Scientist: The target is bacterial mannose-6-phosphate isomerase: MISGRRGCSFFTPVNYSQQLAYMHHPVGKIIESHLHEPVPREVIYTQEVLLVKRGKLRVDFYDDSQRFLESRILSGGDVILLASGGHGFEVLEEVEMIEVKQGPYAGDQDKTRFNGVSTEDGN

The starting nanobody, numbered sequentially, is: QVQLVESGGGSVQAGGSLRLSCAASGSTSGILVMGWFRQAPGKEREGVAALITAFGTTYYADSVKGRFTVSLDNAKNTVYLQMNSLKPEDTALYYCAATGILIISKELLQPYQYWGQGTQVTVSA

In silico complex, binder last:
Amino acid sequence: MISGRRGCSFFTPVNYSQQLAYMHHPVGKIIESHLHEPVPREVIYTQEVLLVKRGKLRVDFYDDSQRFLESRILSGGDVILLASGGHGFEVLEEVEMIEVKQGPYAGDQDKTRFNGVSTEDGN
Amino acid sequence: QVQLVESGGGSVQAGGSLRLSCAASGSTSGILVMGWFRQAPGKEREGVAALITAFGTTYYADSVKGRFTVSLDNAKNTVYLQMNSLKPEDTALYYCAATGILIISKELLQPYQYWGQGTQVTVSA
Repeated sequence: MISGRRGCSFFTPVNYSQQLAYMHHPVGKIIESHLHEPVPREVIYTQEVLLVKRGKLRVDFYDDSQRFLESRILSGGDVILLASGGHGFEVLEEVEMIEVKQGPYAGDQDKTRFNGVSTEDGN
Repeated sequence: QVQLVESGGGSVQAGGSLRLSCAASGSTSGILVMGWFRQAPGKEREGVAALITAFGTTYYADSVKGRFTVSLDNAKNTVYLQMNSLKPEDTALYYCAATGILIISKELLQPYQYWGQGTQVTVSA
């Protein structure tokens, strides 16, 4: 099990196009005011973060050859980074979630669709 | 595609130490988490330790905390499990695992995409 800790927990390599950290700070903590300057970056992979606010979401994981690996059921408070491999979803209980995804938006140009466990009859 | 090869298993008497190694090869730049698992005969596979590769943050099962240390050598793409104060209950087949999938949860284990073949650790009384 991987969970956040007091202070700031960083989870992603510095070269990932999607950066993810967990922050747990006490009352009175000050983060110094700052702004970000433009920095050119090269982005190749579409990476995304899902935060499940409530409900139940089954996530099915696949390897790079589109073979099914396993599933997990996410619920309120769970966060997932989808940086590599294949995945599919099924809503098991009405879900509210936030998606943060690498931009700019590319339509369907950044994905390959395939038949997974949720689209097969279970023969 | 990632291949994981464990080494360093063997037999030791209780109170002894062993160091397991797991060498990763292939497309390793996508790995976010590396971990160690073990399975004793007749028991379910259980998580032992995990390491977040970016910054070396570690997580341990309660049964090994304070005795086992997981570490990473980025230059060699190799994760280690230093096992000290070994007990007969630590006897198991030890697996290295890796994934580019990260779930932050108090309850869920990571879904590991890649697994080694395992290395046997036997601790005699």

Colleague: Every structure and every shift in binding here is a prediction, not a measurement.

Scientist: What happens with binder edits L32I in CDR1, F55Y in CDR2, and I103L and Q113E in CDR3?

Colleague: The starting design has no reliable placement on the target, so its contacts are unknown. This variant is predicted to bind more weakly and is just as hard to place.

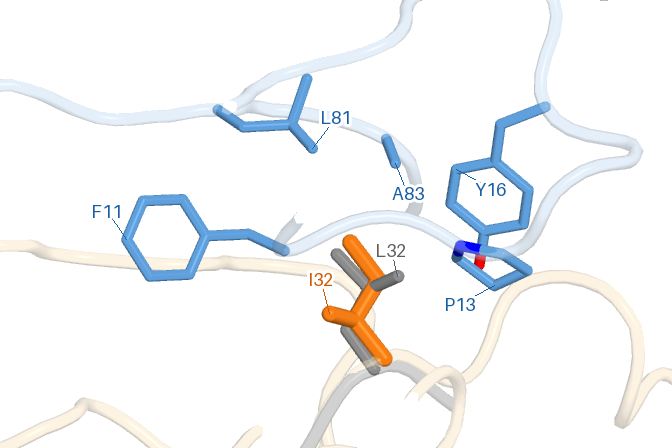
Binder edit L32I is shown with the old side chain gray, the new one orange, and target residues including F11, P13 and L81 blue. Only one of the repeated predictions is pictured each time, with dashes for its possible hydrogen bonds; the text follows the consensus of the predictions, so the two can differ.

Scientist: What about G100Y, E107K, L108I and Q110G, all in CDR3?

Colleague: Predicted binding is weaker than for the start, which remains the parent. With no dependable pose, there are no contacts to explain it.

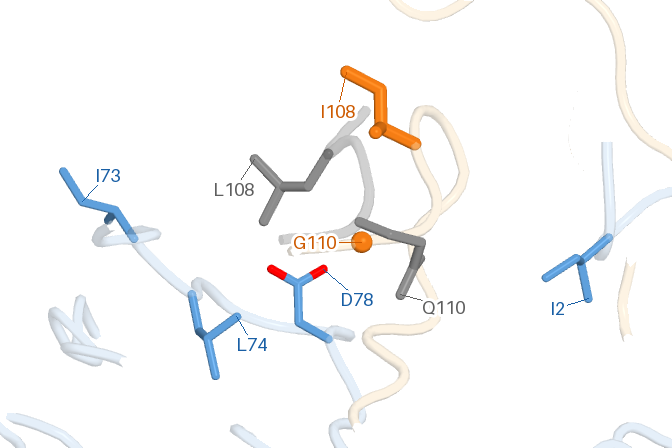
Edits L108I and Q110G are shown with target I2, I73, L74 and D78.

Scientist: And L32M with the CDR3 edits L102N, L108G and Y114W?

Colleague: That set is predicted to impair binding too. Its position stays uncertain, and no single edit can be blamed.

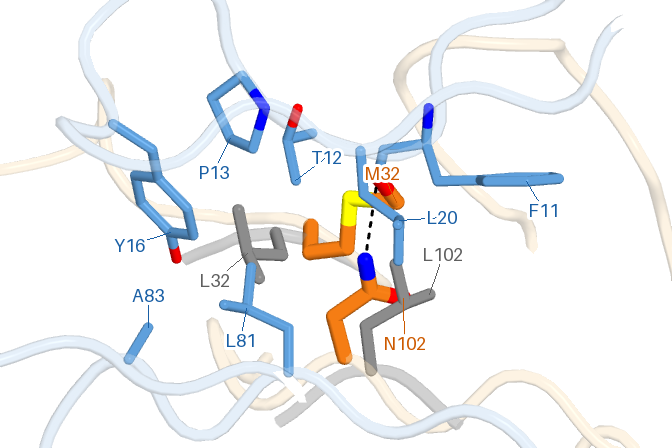
Edits L102N and L32M appear with target residues including F11, Y16 and L81.

Scientist: What does L102Y do alone?

Colleague: It is expected to give a weaker binder, again without a trustworthy structure to say why.

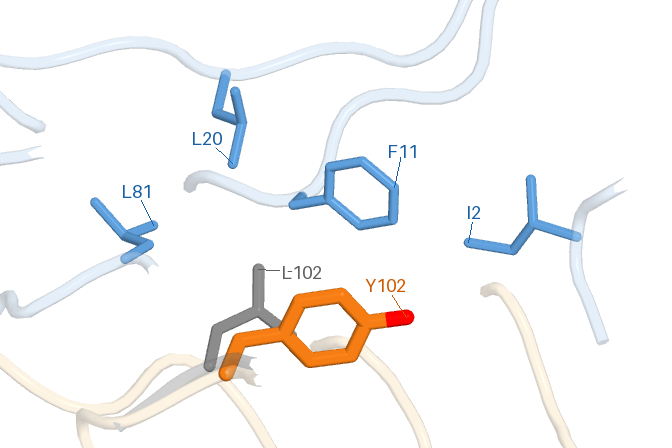
Edit L102Y is shown with target I2, F11, L20 and L81.

Scientist: How about I31E in CDR1 with I103V, I104G and L109Y in CDR3?

Colleague: Predicted binding is weaker and the placement is still unresolved, so the parent is unchanged.

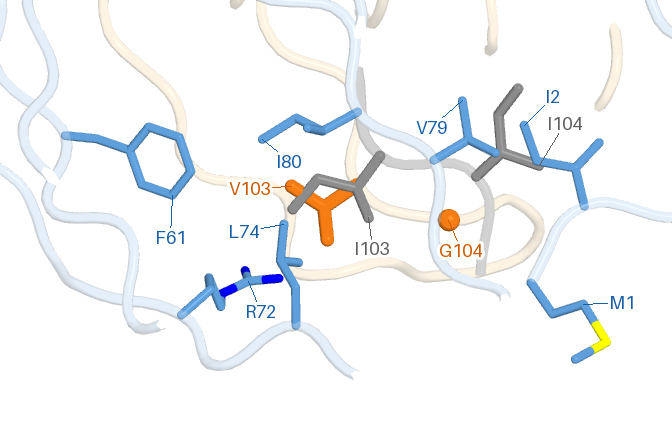
Edits I103V and I104G appear with target residues including F61, V79 and I80.

Scientist: Suppose CDR3 takes L102Y, L109K, P111V and Q113I together?

Colleague: This variant is predicted to bind far more tightly and becomes the parent. It now has a credible pose. Binder Y102 rests against target F11 and forms a backbone-to-backbone hydrogen bond with target L81, in a strand. The backbone of binder K109 hydrogen-bonds to target R72. Binder V111 sits against target F61, E70 and R72, and binder I113 against target L69.

Valine and isoleucine plausibly suit this surface of nonpolar side chains and the carbon stems of charged ones. No single edit can take the credit, though. Since L102Y alone is unfavorable, the gain seems to need at least one of the others.

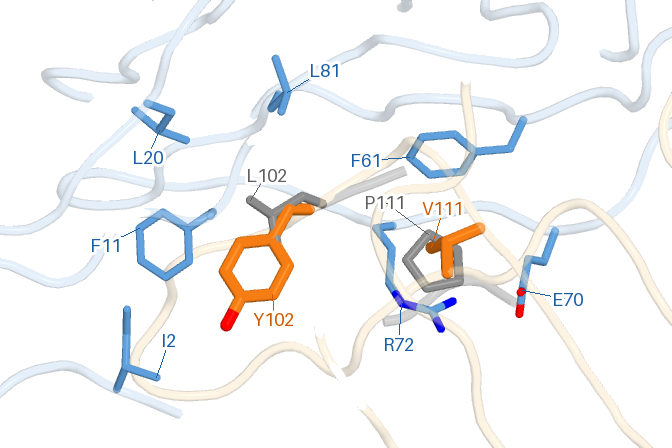
Edits L102Y and P111V appear with target residues including F11, F61, R72 and L81.

Scientist: On that parent, what does F55Y do?

Colleague: Binder F55, in CDR2, lies against target F10. Predicted binding is about the same with tyrosine, so the edit isn't kept. The new ring still meets F10, while binder Y59 loses contact with target I2. The hydroxyl appears to offer no net benefit.

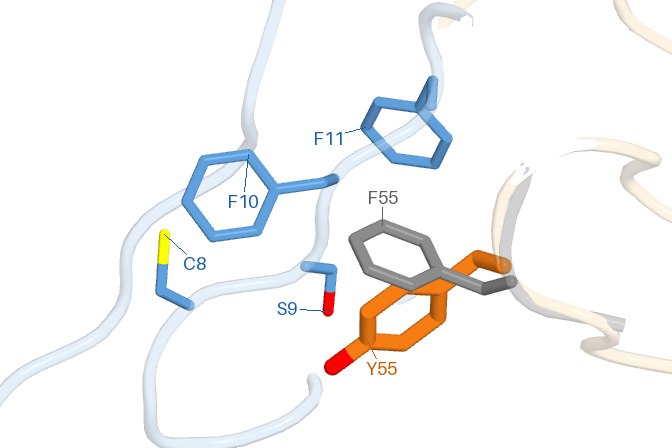
Edit F55Y is shown with target C8, S9, F10 and F11.

Scientist: And I101F in CDR3?

Colleague: Binder I101 nestles against a hydrophobic cluster, target F61, I80 and L82. Phenylalanine there is predicted to impair binding. It keeps F61 and L82 but trades I80 for target S84 and G85. Binder G100 and Y114 lose their contacts with S84. CDR1 adjusts as well: the backbones of S29 and G30 gain hydrogen bonds to target Y16 and S84 respectively, and binder L32 moves from target F11 to L81. The larger ring probably fits the cluster poorly and displaces its neighbors.

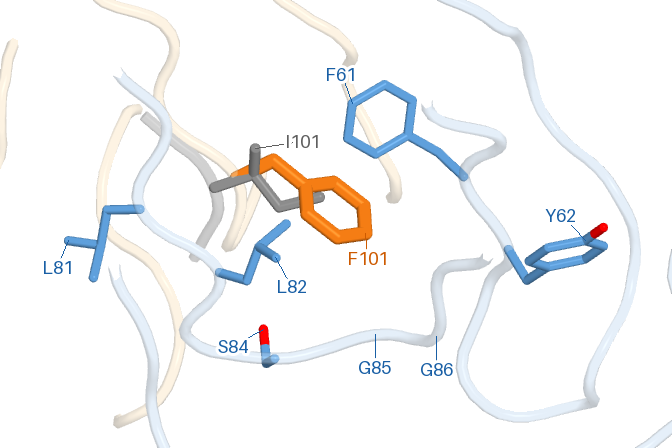
Edit I101F appears with target residues including F61, L82, S84 and G85.

Scientist: What about K109Y?

Colleague: Binder K109 hydrogen-bonds to target R72 through its backbone. The variant is expected to be a much weaker binder and no longer has a clear pose. Tyrosine has the same backbone, so that bond doesn't explain the loss. Lysine's charge or flexibility may help the loop settle.

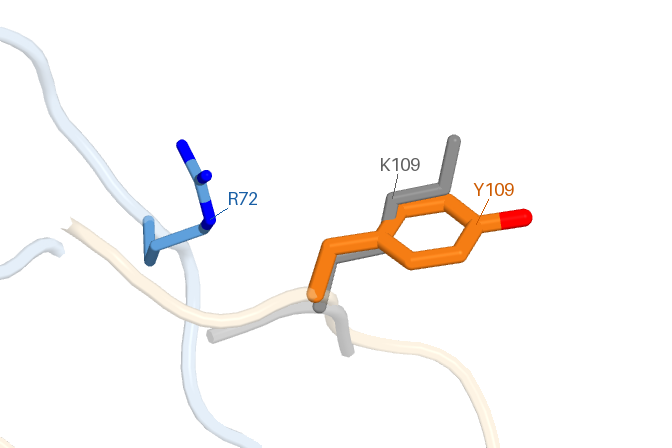
Edit K109Y is shown with target R72.

Scientist: How does G100S fare?

Colleague: The backbone of binder G100 hydrogen-bonds to the backbone of target A83 and to target S84. With serine, predicted binding is far weaker, and the nanobody can't be placed reliably. Such a close approach may leave little room for a side chain.

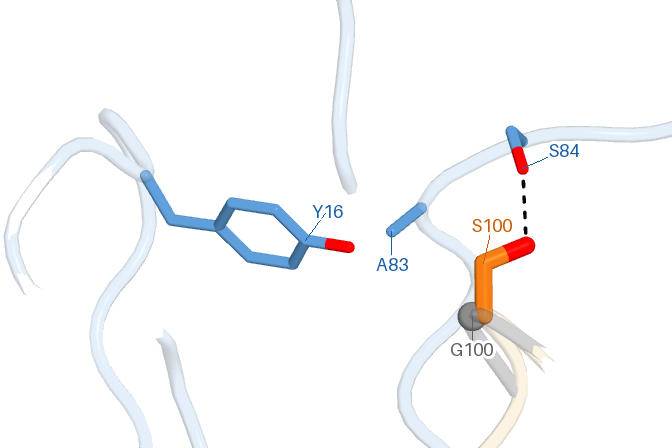
Edit G100S is shown with target Y16, A83 and S84.

Scientist: And G30I, in CDR1?

Colleague: Binder G30 offers just a backbone hydrogen bond to target Y16. Isoleucine is predicted to improve binding, and this variant becomes the parent. The bond survives, and the new side chain lies against target Y16, Y45, A83 and S84. It likely covers aromatic surface that glycine leaves exposed.

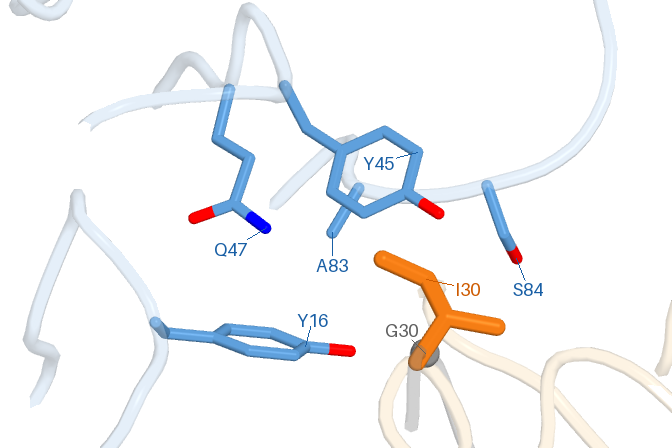
Edit G30I appears with target residues including Y16, Y45, A83 and S84.

Scientist: What if I31P, Y59F, T99A and Y112W come together?

Colleague: Binder Y59, in CDR2, leans on target M1 and I2. The other three only graze the target: I31 at P13 and Y16, T99 at S84, and Y112 at L69 and E70. The variant is predicted to bind far more weakly, with no dependable pose. Proline might distort CDR1, or the lost hydroxyls might matter, but the effects can't be separated.

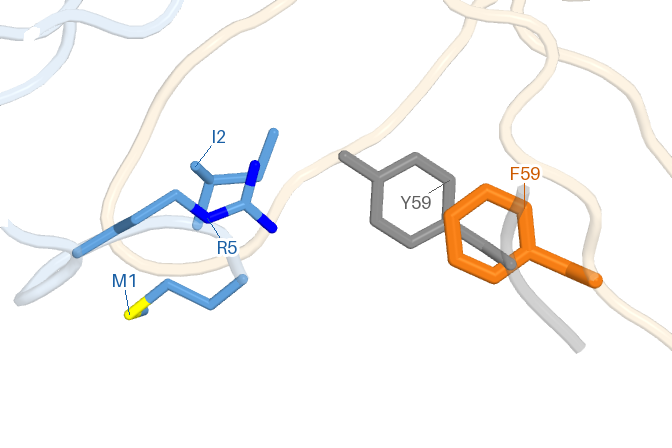
Edit Y59F is shown with target M1, I2 and R5.

Scientist: What does E107I do?

Colleague: Binder E107, in CDR3, has no lasting contact with the target. Replacing it is predicted to impair binding severely, and the placement becomes uncertain. Contacts don't account for this. Perhaps the loop's shape depends on a charged, water-facing residue here.

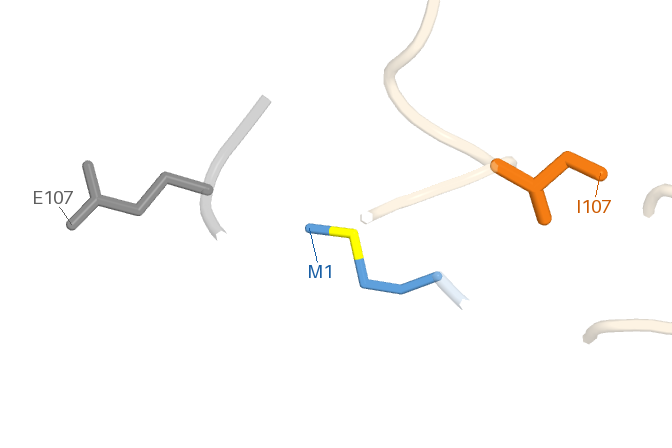
Edit E107I is shown with target M1.

Scientist: And G100P?

Colleague: In this parent, binder G100 still hydrogen-bonds to target A83 and S84. Predicted binding is weaker with proline, though the pose holds. Proline keeps the A83 bond and touches both residues, but loses the S84 bond. Binder I104 also parts from target Y22, and binder Y114 from target S84. As with serine, a side chain seems to disturb this close fit, though proline's packing may partly compensate.

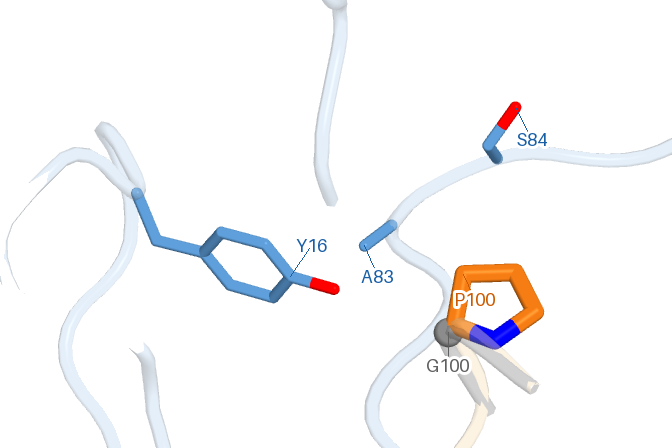
Edit G100P is shown with target Y16, A83 and S84.

Scientist: How about I31R, E107L, K109Y and I113S?

Colleague: Binder I31 brushes target P13 and Y16, binder E107 has no regular partner, binder K109 bonds to target R72, and binder I113 covers target L69. This is expected to be a far weaker binder, and its contacts can't be read. K109Y is damaging alone in the earlier parent, and E107L resembles E107I, so both are suspects.

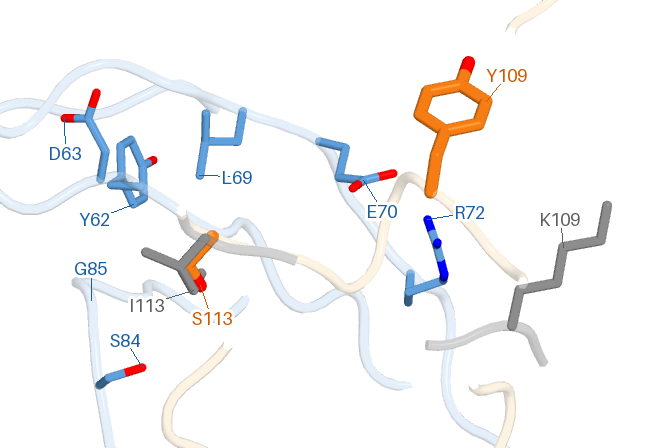
Edits I113S and K109Y appear with target residues including L69, E70 and R72.

Scientist: What about I30V, F55Y, G100E and E107S?

Colleague: Binder I30 meets target Y16, Y45, A83 and S84, and binder G100 bonds to the latter two. Binder F55 now touches target F10 and F11, while binder E107 has no stable contact. Together the edits are predicted to impair binding greatly, leaving no convincing pose. Losing G100 or E107 would fit the single edits at those positions, but neither is isolated here.

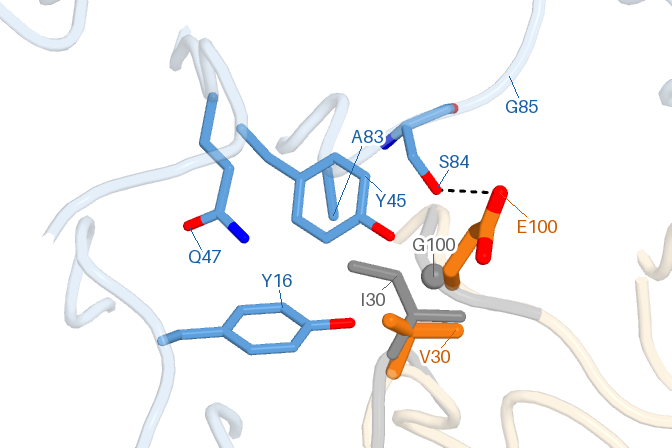
Edits G100E and I30V appear with target residues including Y16, Y45, A83 and S84.

Scientist: And F55I?

Colleague: The ring of binder F55 lies against target F10 and F11. With isoleucine, the variant is predicted to bind more tightly, and the edit is kept. It touches only F11, and binder I104 loses contact with target F11 and Y22. Fewer contacts don't explain a gain, though a compact branched side chain may sit more comfortably beside F11 than either aromatic ring.

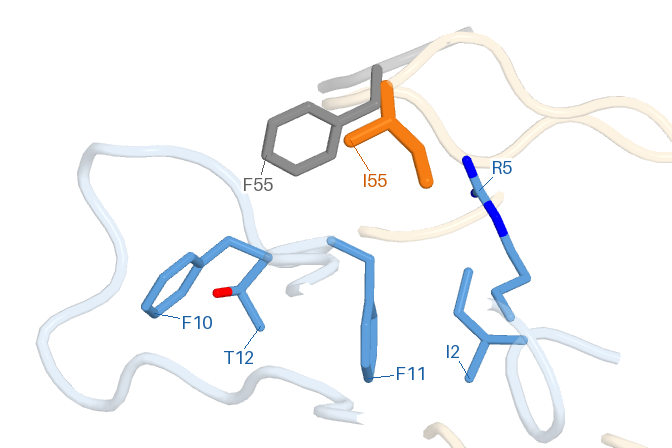
Edit F55I appears with target residues including F10, F11 and T12.

Scientist: Which design is best overall?

Colleague: That one, carrying G30I, F55I, L102Y, L109K, P111V and Q113I. It is expected to be a far stronger binder than the start, with moderate confidence in its modelled interface. Its sequence is: QVQLVESGGGSVQAGGSLRLSCAASGSTSIILVMGWFRQAPGKEREGVAALITAIGTTYYADSVKGRFTVSLDNAKNTVYLQMNSLKPEDTALYYCAATGIYIISKELKQVYIYWGQGTQVTVSA

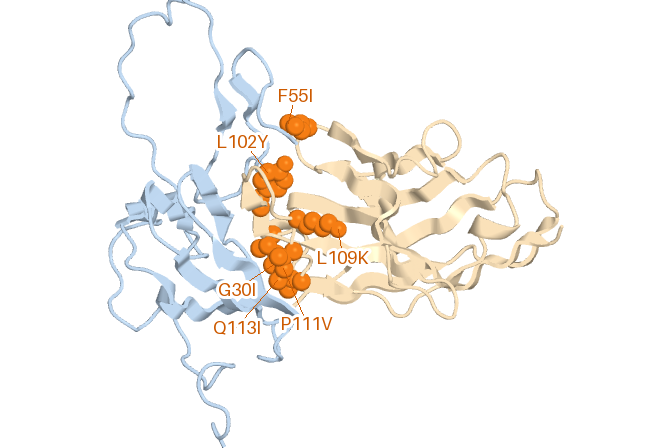
The whole final complex is shown with the target pale blue, the binder pale orange, and side chains that differ from the start as orange spheres.

Scientist: So what does this target want from a binder?

Colleague: The predictions favor a CDR3 that pairs backbone to backbone with the target, through binder G100, Y102 and I104 against target A83, L81 and V79. Around that, they favor branched nonpolar side chains: binder I101 on target F61, I80 and L82, binder V111 on target F61, E70 and R72, and binder I113 on target L69, although V111 and I113 are supported only as part of a group. Binder I30 adds packing on target Y45 and S84, while binder L32, I52, I55 and Y102 gather around target F11.

They disfavor replacing binder G100, putting phenylalanine at 101, swapping K109 for tyrosine, or making E107 hydrophobic, even though that glutamate has no steady partner on the target.